A tryptophan, offering a broad aromatic face and a hydrogen-bond donor, was the most distinctive residue of the site on the target, an antibiotic biosynthesis monooxygenase from Hyphomicrobiales.

The target had the sequence: MMMRVYRCTVIEGRETEFREFAFGKSHPWLRSRPGLVAFYGGRPLPTSTDRTRCMVQLWESANALRAAIGDNWEQQPQLADEVRGFIDRAWVEHYEVADEFRAGAEPPVQ

The starting minibinder, of 82 residues, was: SKEEMRRLAEEVIEELEELPAAEAWEAALAALEEYRFSPNNGWRIFVALRRKFGPPSEEILQKFFAYNAAHPPEDDEPVDAQ

Co-folded model of the target and the binder:
Amino acid sequence: MMMRVYRCTVIEGRETEFREFAFGKSHPWLRSRPGLVAFYGGRPLPTSTDRTRCMVQLWESANALRAAIGDNWEQQPQLADEVRGFIDRAWVEHYEVADEFRAGAEPPVQ
Amino acid sequence: SKEEMRRLAEEVIEELEELPAAEAWEAALAALEEYRFSPNNGWRIFVALRRKFGPPSEEILQKFFAYNAAHPPEDDEPVDAQ
Repeated sequence: MMMRVYRCTVIEGRETEFREFAFGKSHPWLRSRPGLVAFYGGRPLPTSTDRTRCMVQLWESANALRAAIGDNWEQQPQLADEVRGFIDRAWVEHYEVADEFRAGAEPPVQ
Repeated sequence: SKEEMRRLAEEVIEELEELPAAEAWEAALAALEEYRFSPNNGWRIFVALRRKFGPPSEEILQKFFAYNAAHPPEDDEPVDAQ
């Protein structure tokens, strides 16, 4: 299982436009991708000086991620003109999922 | 076809832009349900109305989000901000 961490900074005062794009275009596309397991979108805490936003995506495999994003999936994203009015910077990090736990599942008996 | 649906979306936009803002936004939601526009075409309609009338009410916006959640795109280019 592959983890893709998308990070971005939103231009001050453009948070409404970011939310519209995220929920109106980006998330509908992402939800329908074969091999997407889950995603979690995060906002900076109100008290944080780091205003970076986060989306954590879980993919069944690197092959599923490459099929969705393209052969350049490991490269840093280039911002499309449509988003440059409200996204300042974006970057990605990738990890193989080594461990997984979800609260509410019965833990194994040792 | 995909081209026919795009042309239909553009025709809908032209009709909606002639209405008052509140009526245009409600009619846009009705058009999504009637024609079953993909999220990409729904986004074209949204952007056009937002440009002309400014942002919709939160109630209208949540209805757009609910429609998109129920009607995922079949086959589209990546929209992850890459």

All structures and binding outcomes were computed predictions, not measurements.

This tryptophan, Trp29, met the binder's C-terminal loop, while binder helices 3 and 4 lay against the target's helical stretch from Arg19 to Pro28. Each variant was made from the best design so far, the baseline, and compared with it.

Carrying Asn40→Asp and Pro78→Ser, the binder was predicted to bind like the baseline, which was retained. Asn40, in helix 3, had grazed target Lys25, whereas aspartate made no steady contact. Pro78 had rested on target Trp29 and Ile69, but serine only brushed Trp29. The loop also lost contacts, including binder Asp80's salt bridge to target Arg4, suggesting some latitude in its placement.

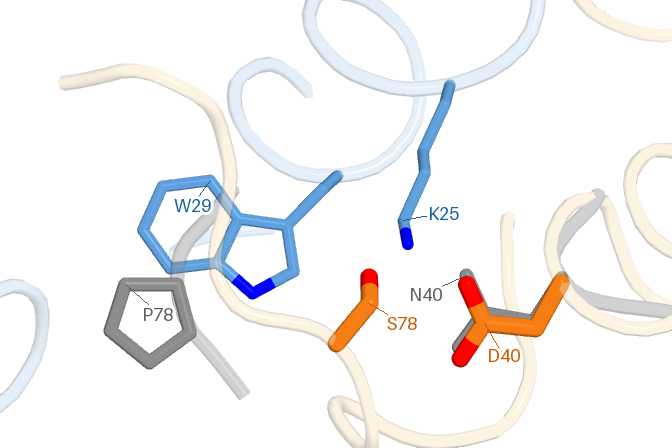
Asn40→Asp and Pro78→Ser near target Lys25 and Trp29, with the old binder laid onto the new pose (old side chains gray, new ones orange, target residues blue). Only one of the repeated predictions is pictured each time, with dashes for its possible hydrogen bonds; only those that persist from model to model count as bonds in the text.

Swapped into the baseline, Arg50→Lys impaired predicted binding. The helix 3 arginine had lain against target Glu20 and formed a salt bridge with it, and the variant could not be placed reliably. Since lysine kept the charge, arginine's reach and forked hydrogen-bonding group probably mattered.

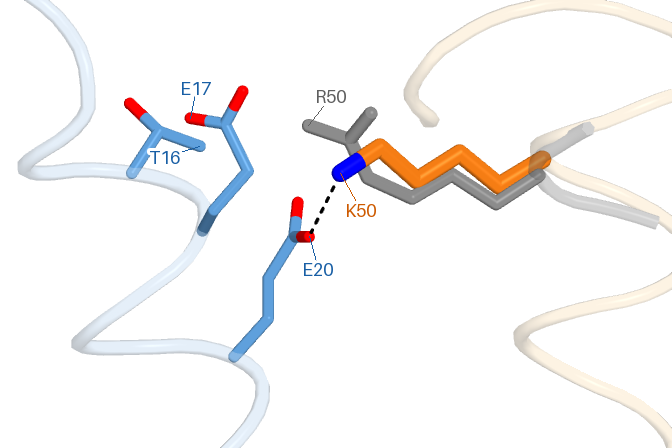
Arg50→Lys beside target Thr16, Glu17 and Glu20.

With Glu58→Trp and Gln82→Val, affinity was estimated to be far lower than the baseline's. Glu58, in helix 4, had paired with target Arg19, while the binder's terminal Gln82 had no steady partner. No dependable complex emerged. Exchanging a complementary charge for a bulky ring was a plausible cause, although the edits were not separated.

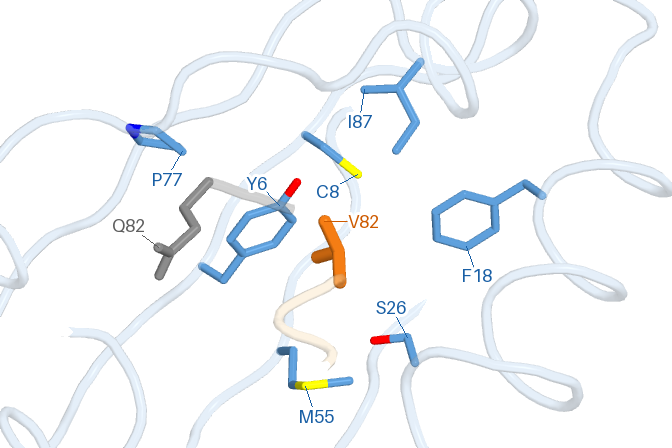
Gln82→Val near target Tyr6, Phe18 and Met55, with the variant laid onto the earlier pose.

Carrying Pro73→Asp and Glu77→Asn, the binder was expected to bind about as well as the baseline, which stayed in place. Position 73 traded packing on target Trp29 for a salt bridge to Lys25 and a backbone hydrogen bond to Arg33, while position 77 exchanged its backbone hydrogen bond to Trp29 for packing. The binder shifted, gaining helix 3 contacts with target Lys25 but losing polar links to target Glu82 and Arg19. Gains and losses apparently cancelled.

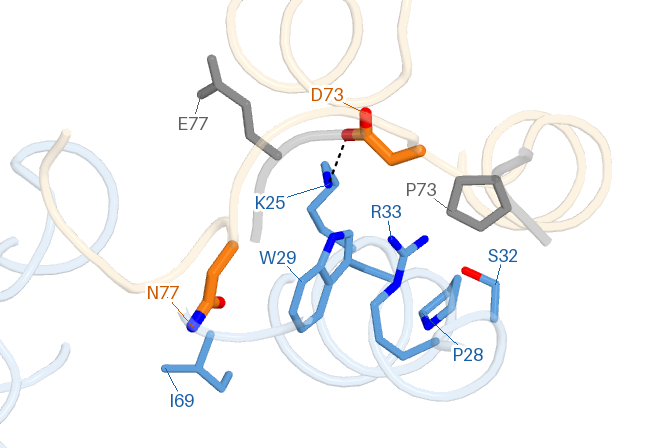
Pro73→Asp and Glu77→Asn among target Lys25, Trp29 and Arg33.

Introduced into the baseline, Pro39→Ala greatly boosted predicted binding and was carried forward. Proline had packed against target Pro28, which alanine scarcely reached, so added contact did not explain the gain. A smaller residue with a restored backbone NH may have let helix 3 settle more favorably.

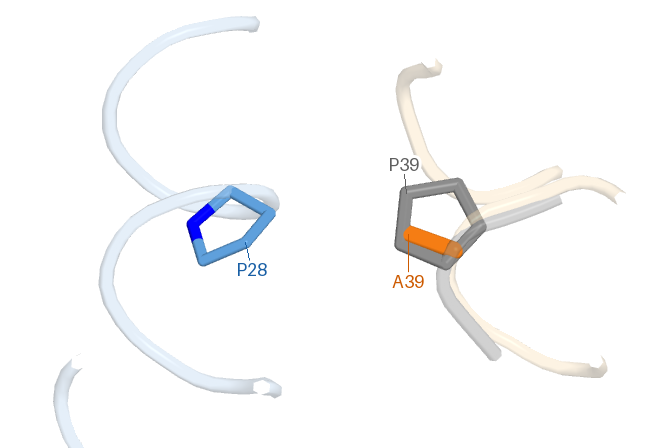
Pro39→Ala opposite target Pro28.

The estimated affinity of the Phe46→Thr and Pro78→Ile variant fell far below that of the new baseline. Phe46, in helix 3, had covered target Glu20, and Pro78 had met target Trp29 and Ile69; the variant's placement was uncertain. Serine had been tolerated at position 78, casting suspicion on the lost aromatic ring without clearing isoleucine.

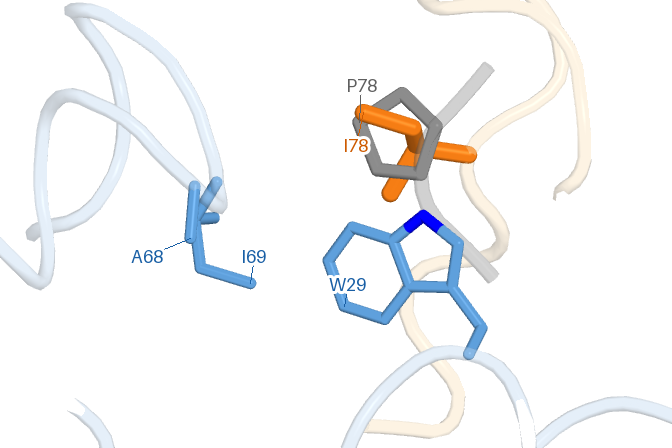
Pro78→Ile near target Trp29, Ala68 and Ile69.

With Phe46→Ala and Val47→Gly, the binder was predicted to bind far worse than the baseline. The ring against target Glu20 was again removed, along with a valine that had skimmed target Glu82, and no convincing arrangement was found. Both lost packing and glycine's tendency to loosen helices could have contributed.

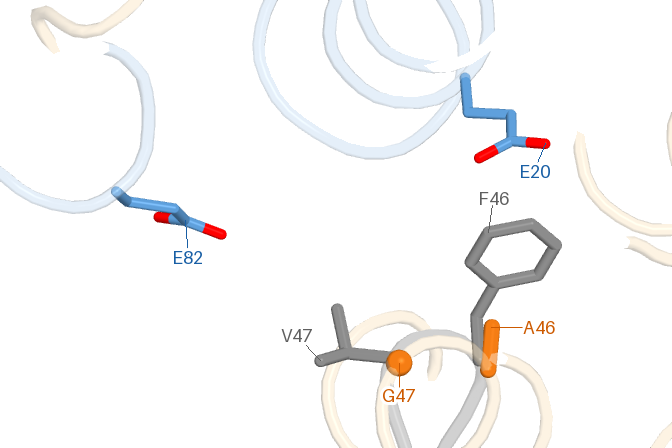
Phe46→Ala and Val47→Gly near target Glu20 and Glu82, with the variant laid onto the earlier pose.

Swapped in together, Ala39→Val and Asp76→Glu severely impaired modelled binding. Valine pressed on target Lys25 and Pro28, where alanine had only grazed Pro28, and either acid at loop position 76 merely brushed target Trp29. Binder Phe65 and Pro73 lost their respective packing on target Glu20 and Trp29. A branched side chain may have crowded helix 3, though the loop edit could have shared responsibility.

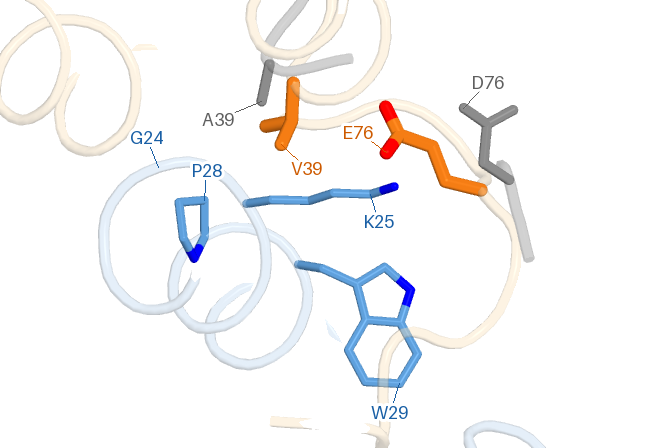
Ala39→Val and Asp76→Glu with target Lys25, Pro28 and Trp29.

The Asn68→Leu variant's affinity was estimated to be lower than the baseline's. The helix 4 asparagine had hydrogen-bonded to the backbone of target Gly24 and touched Pro28. Leucine only lay against Gly24, and binder Glu58 lost its salt bridge to target Arg19. Nonpolar contact seemed a poor substitute for the amide's bond.

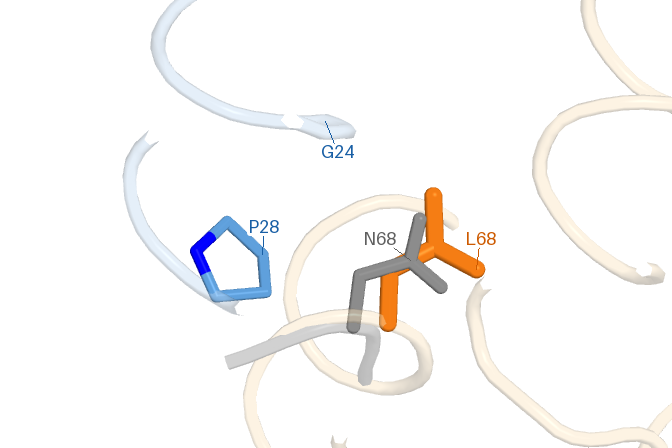
Asn68→Leu beside target Gly24 and Pro28.

Bearing Trp43→Leu and Gln82→Trp, the binder was computed to bind far worse than the baseline. Trp43, in helix 3, had spanned target Glu20, Phe21, Gly24 and Lys25 while hydrogen-bonding to target Glu82. The binder's own Gln82 had by then settled against target Tyr6 and Met55. The variant had no trustworthy pose, and either the lost indole or the bulkier terminus might have been responsible.

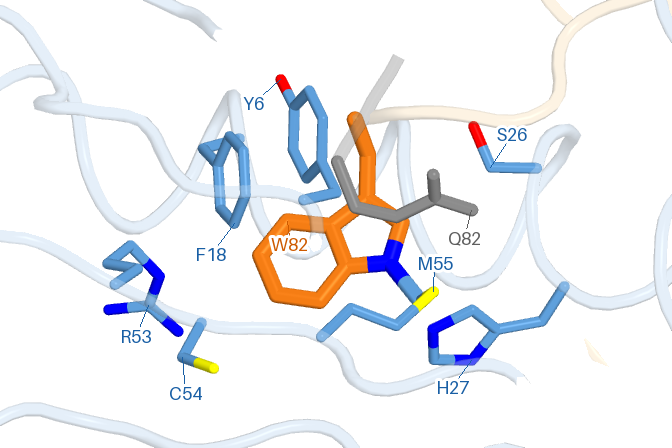
Gln82→Trp among target Tyr6, Phe18, Ser26 and Met55.

Placed in the baseline, Trp43→Lys and Ala69→Asp sharply weakened predicted binding. Ala69, in helix 4, had lightly touched target Pro28 and Arg31, and the new contacts could not be assigned with confidence. Lysine removed the indole and may have brought a like charge near target Lys25. Both replacements of Trp43 thus pointed to its importance, though neither was made alone.

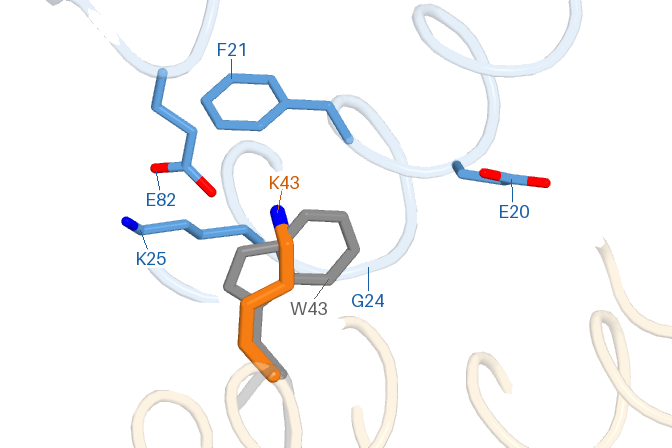
Trp43→Lys near target Phe21, Lys25 and Glu82, with the variant laid onto the earlier pose.

For Leu61→Tyr with Asp75→Phe, estimated affinity was lower than the baseline's. Leu61, in helix 4, had only grazed target Arg19 and Glu20, whereas tyrosine packed against Glu20 and hydrogen-bonded to it. Loop position 75 had no steady partner in either form, and binder Gln82 gained contact with target Phe18. These added contacts did not explain the decline.

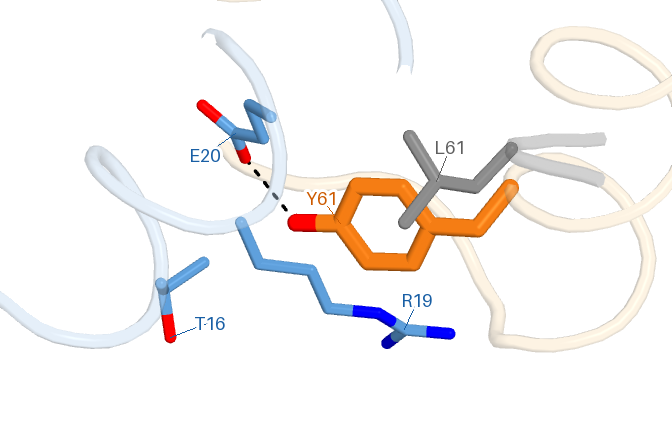
Leu61→Tyr beside target Thr16, Arg19 and Glu20.

Carrying Arg44→Lys and Glu74→Asp, the binder was predicted to bind better than the baseline, and both edits were kept. Neither position, in helix 3 and the loop respectively, engaged the target steadily before or after. Binder Asp76 gained a salt bridge to target Arg33, while binder Pro72 eased away from target Ser32. The benefit of these charge-preserving edits was presumably indirect and could not be assigned to either.

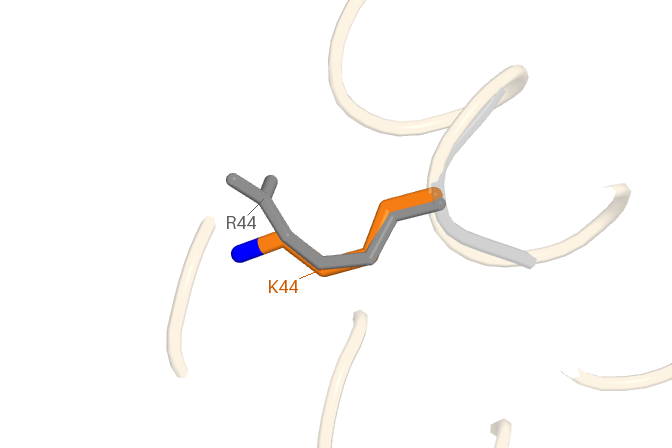
Arg44→Lys, with no target residue close enough to be drawn.

Swapped into this baseline, Val79→Phe and Asp80→Val improved modelled binding and were also carried forward. Val79 had contacted target Phe21, Lys25, Ser26 and Trp29, whereas phenylalanine lay against Trp29 and Ile69. Position 80 gave up target Ile69 and the Arg4 salt bridge to pack on Phe21. Binder Arg50 gained a bridge to target Glu17, while the bridge to target Arg33 disappeared. Together, the hydrophobic pair probably suited this nonpolar patch better.

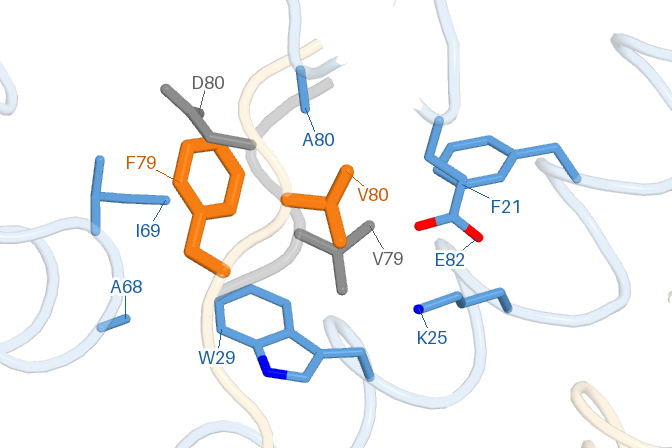
Val79→Phe and Asp80→Val among target Phe21, Trp29 and Ile69.

The Glu58→Ile variant's affinity was estimated to be far below that of the updated baseline. Isoleucine could not pair with target Arg19 and found no other steady contact. The links from binder Arg50 to target Glu17 and from binder Gln82 to target Ser26 also vanished. Like the earlier tryptophan replacement, this suggested a preference for an acid, although the Arg19 bridge had once been lost without cost in a shifted pose.

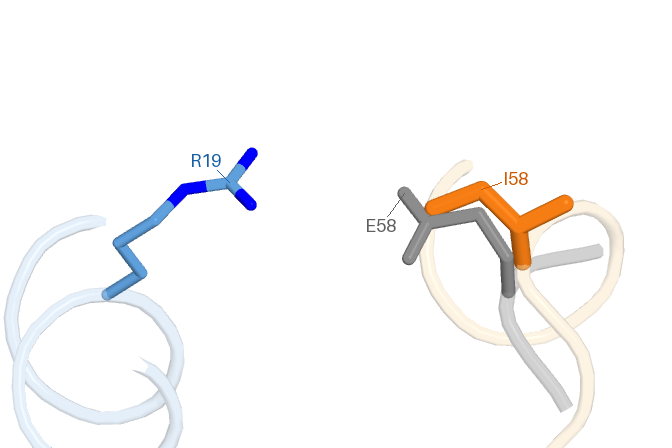
Glu58→Ile opposite target Arg19.

Carrying Pro72→Thr, the binder was expected to bind far worse than the baseline. Threonine packed against target Ser32, which proline had hardly reached, so the contacts offered no explanation. Proline's rigid ring may have helped to organize the loop.

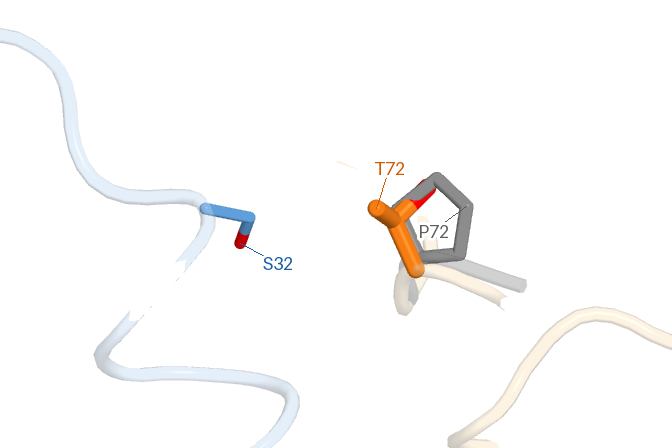
Pro72→Thr beside target Ser32.

Introduced together, Phe65→Tyr and Pro73→Gly greatly impaired predicted binding. Phe65, in helix 4, had nestled against target Arg19, Glu20, Phe23 and Gly24, and Pro73 against target Pro28 and Trp29. The variant could not be positioned with confidence. An ill-accommodated hydroxyl, a more flexible loop or both could have been the cause.

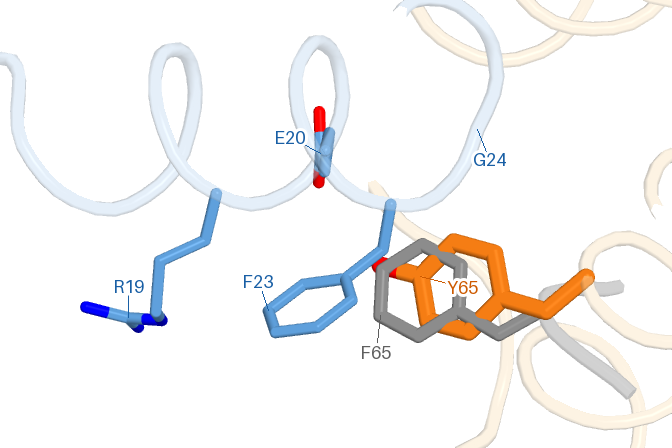
Phe65→Tyr among target Arg19, Glu20, Phe23 and Gly24.

The best design overall combined Pro39→Ala, Arg44→Lys, Glu74→Asp, Val79→Phe and Asp80→Val. Its interface was modelled with confidence, and it was predicted to bind far better than the starting design.

Its sequence was: SKEEMRRLAEEVIEELEELPAAEAWEAALAALEEYRFSANNGWKIFVALRRKFGPPSEEILQKFFAYNAAHPPDDDEPFVAQ

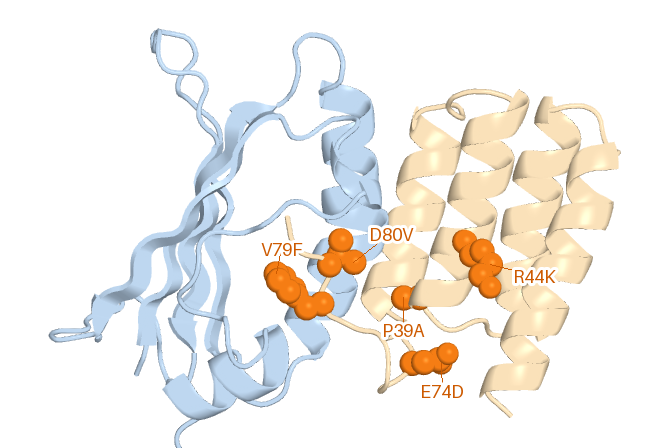
The final complex, with the target pale blue, the binder pale orange and side chains differing from the start as orange spheres.

The predictions favored a binder that laid aromatic side chains, Trp43, Phe46 and Phe65, on the target helix around Glu20 and Gly24, although each was edited only alongside another residue. Around these, they favored specific polar partners: arginine at 50 for target Glu17 and Glu20, glutamate at 58 for target Arg19, and asparagine at 68 for the backbone of target Gly24. A small alanine was preferred at binder position 39, proline at 72, and a hydrophobic pair at 79 and 80 facing target Phe21, Trp29 and Ile69. They argued against shrinking the aromatic residues, replacing those polar partners with hydrophobic ones, or adding bulk merely to gain contacts, since closer packing at binder positions 39, 61 and 72 accompanied weaker predicted binding.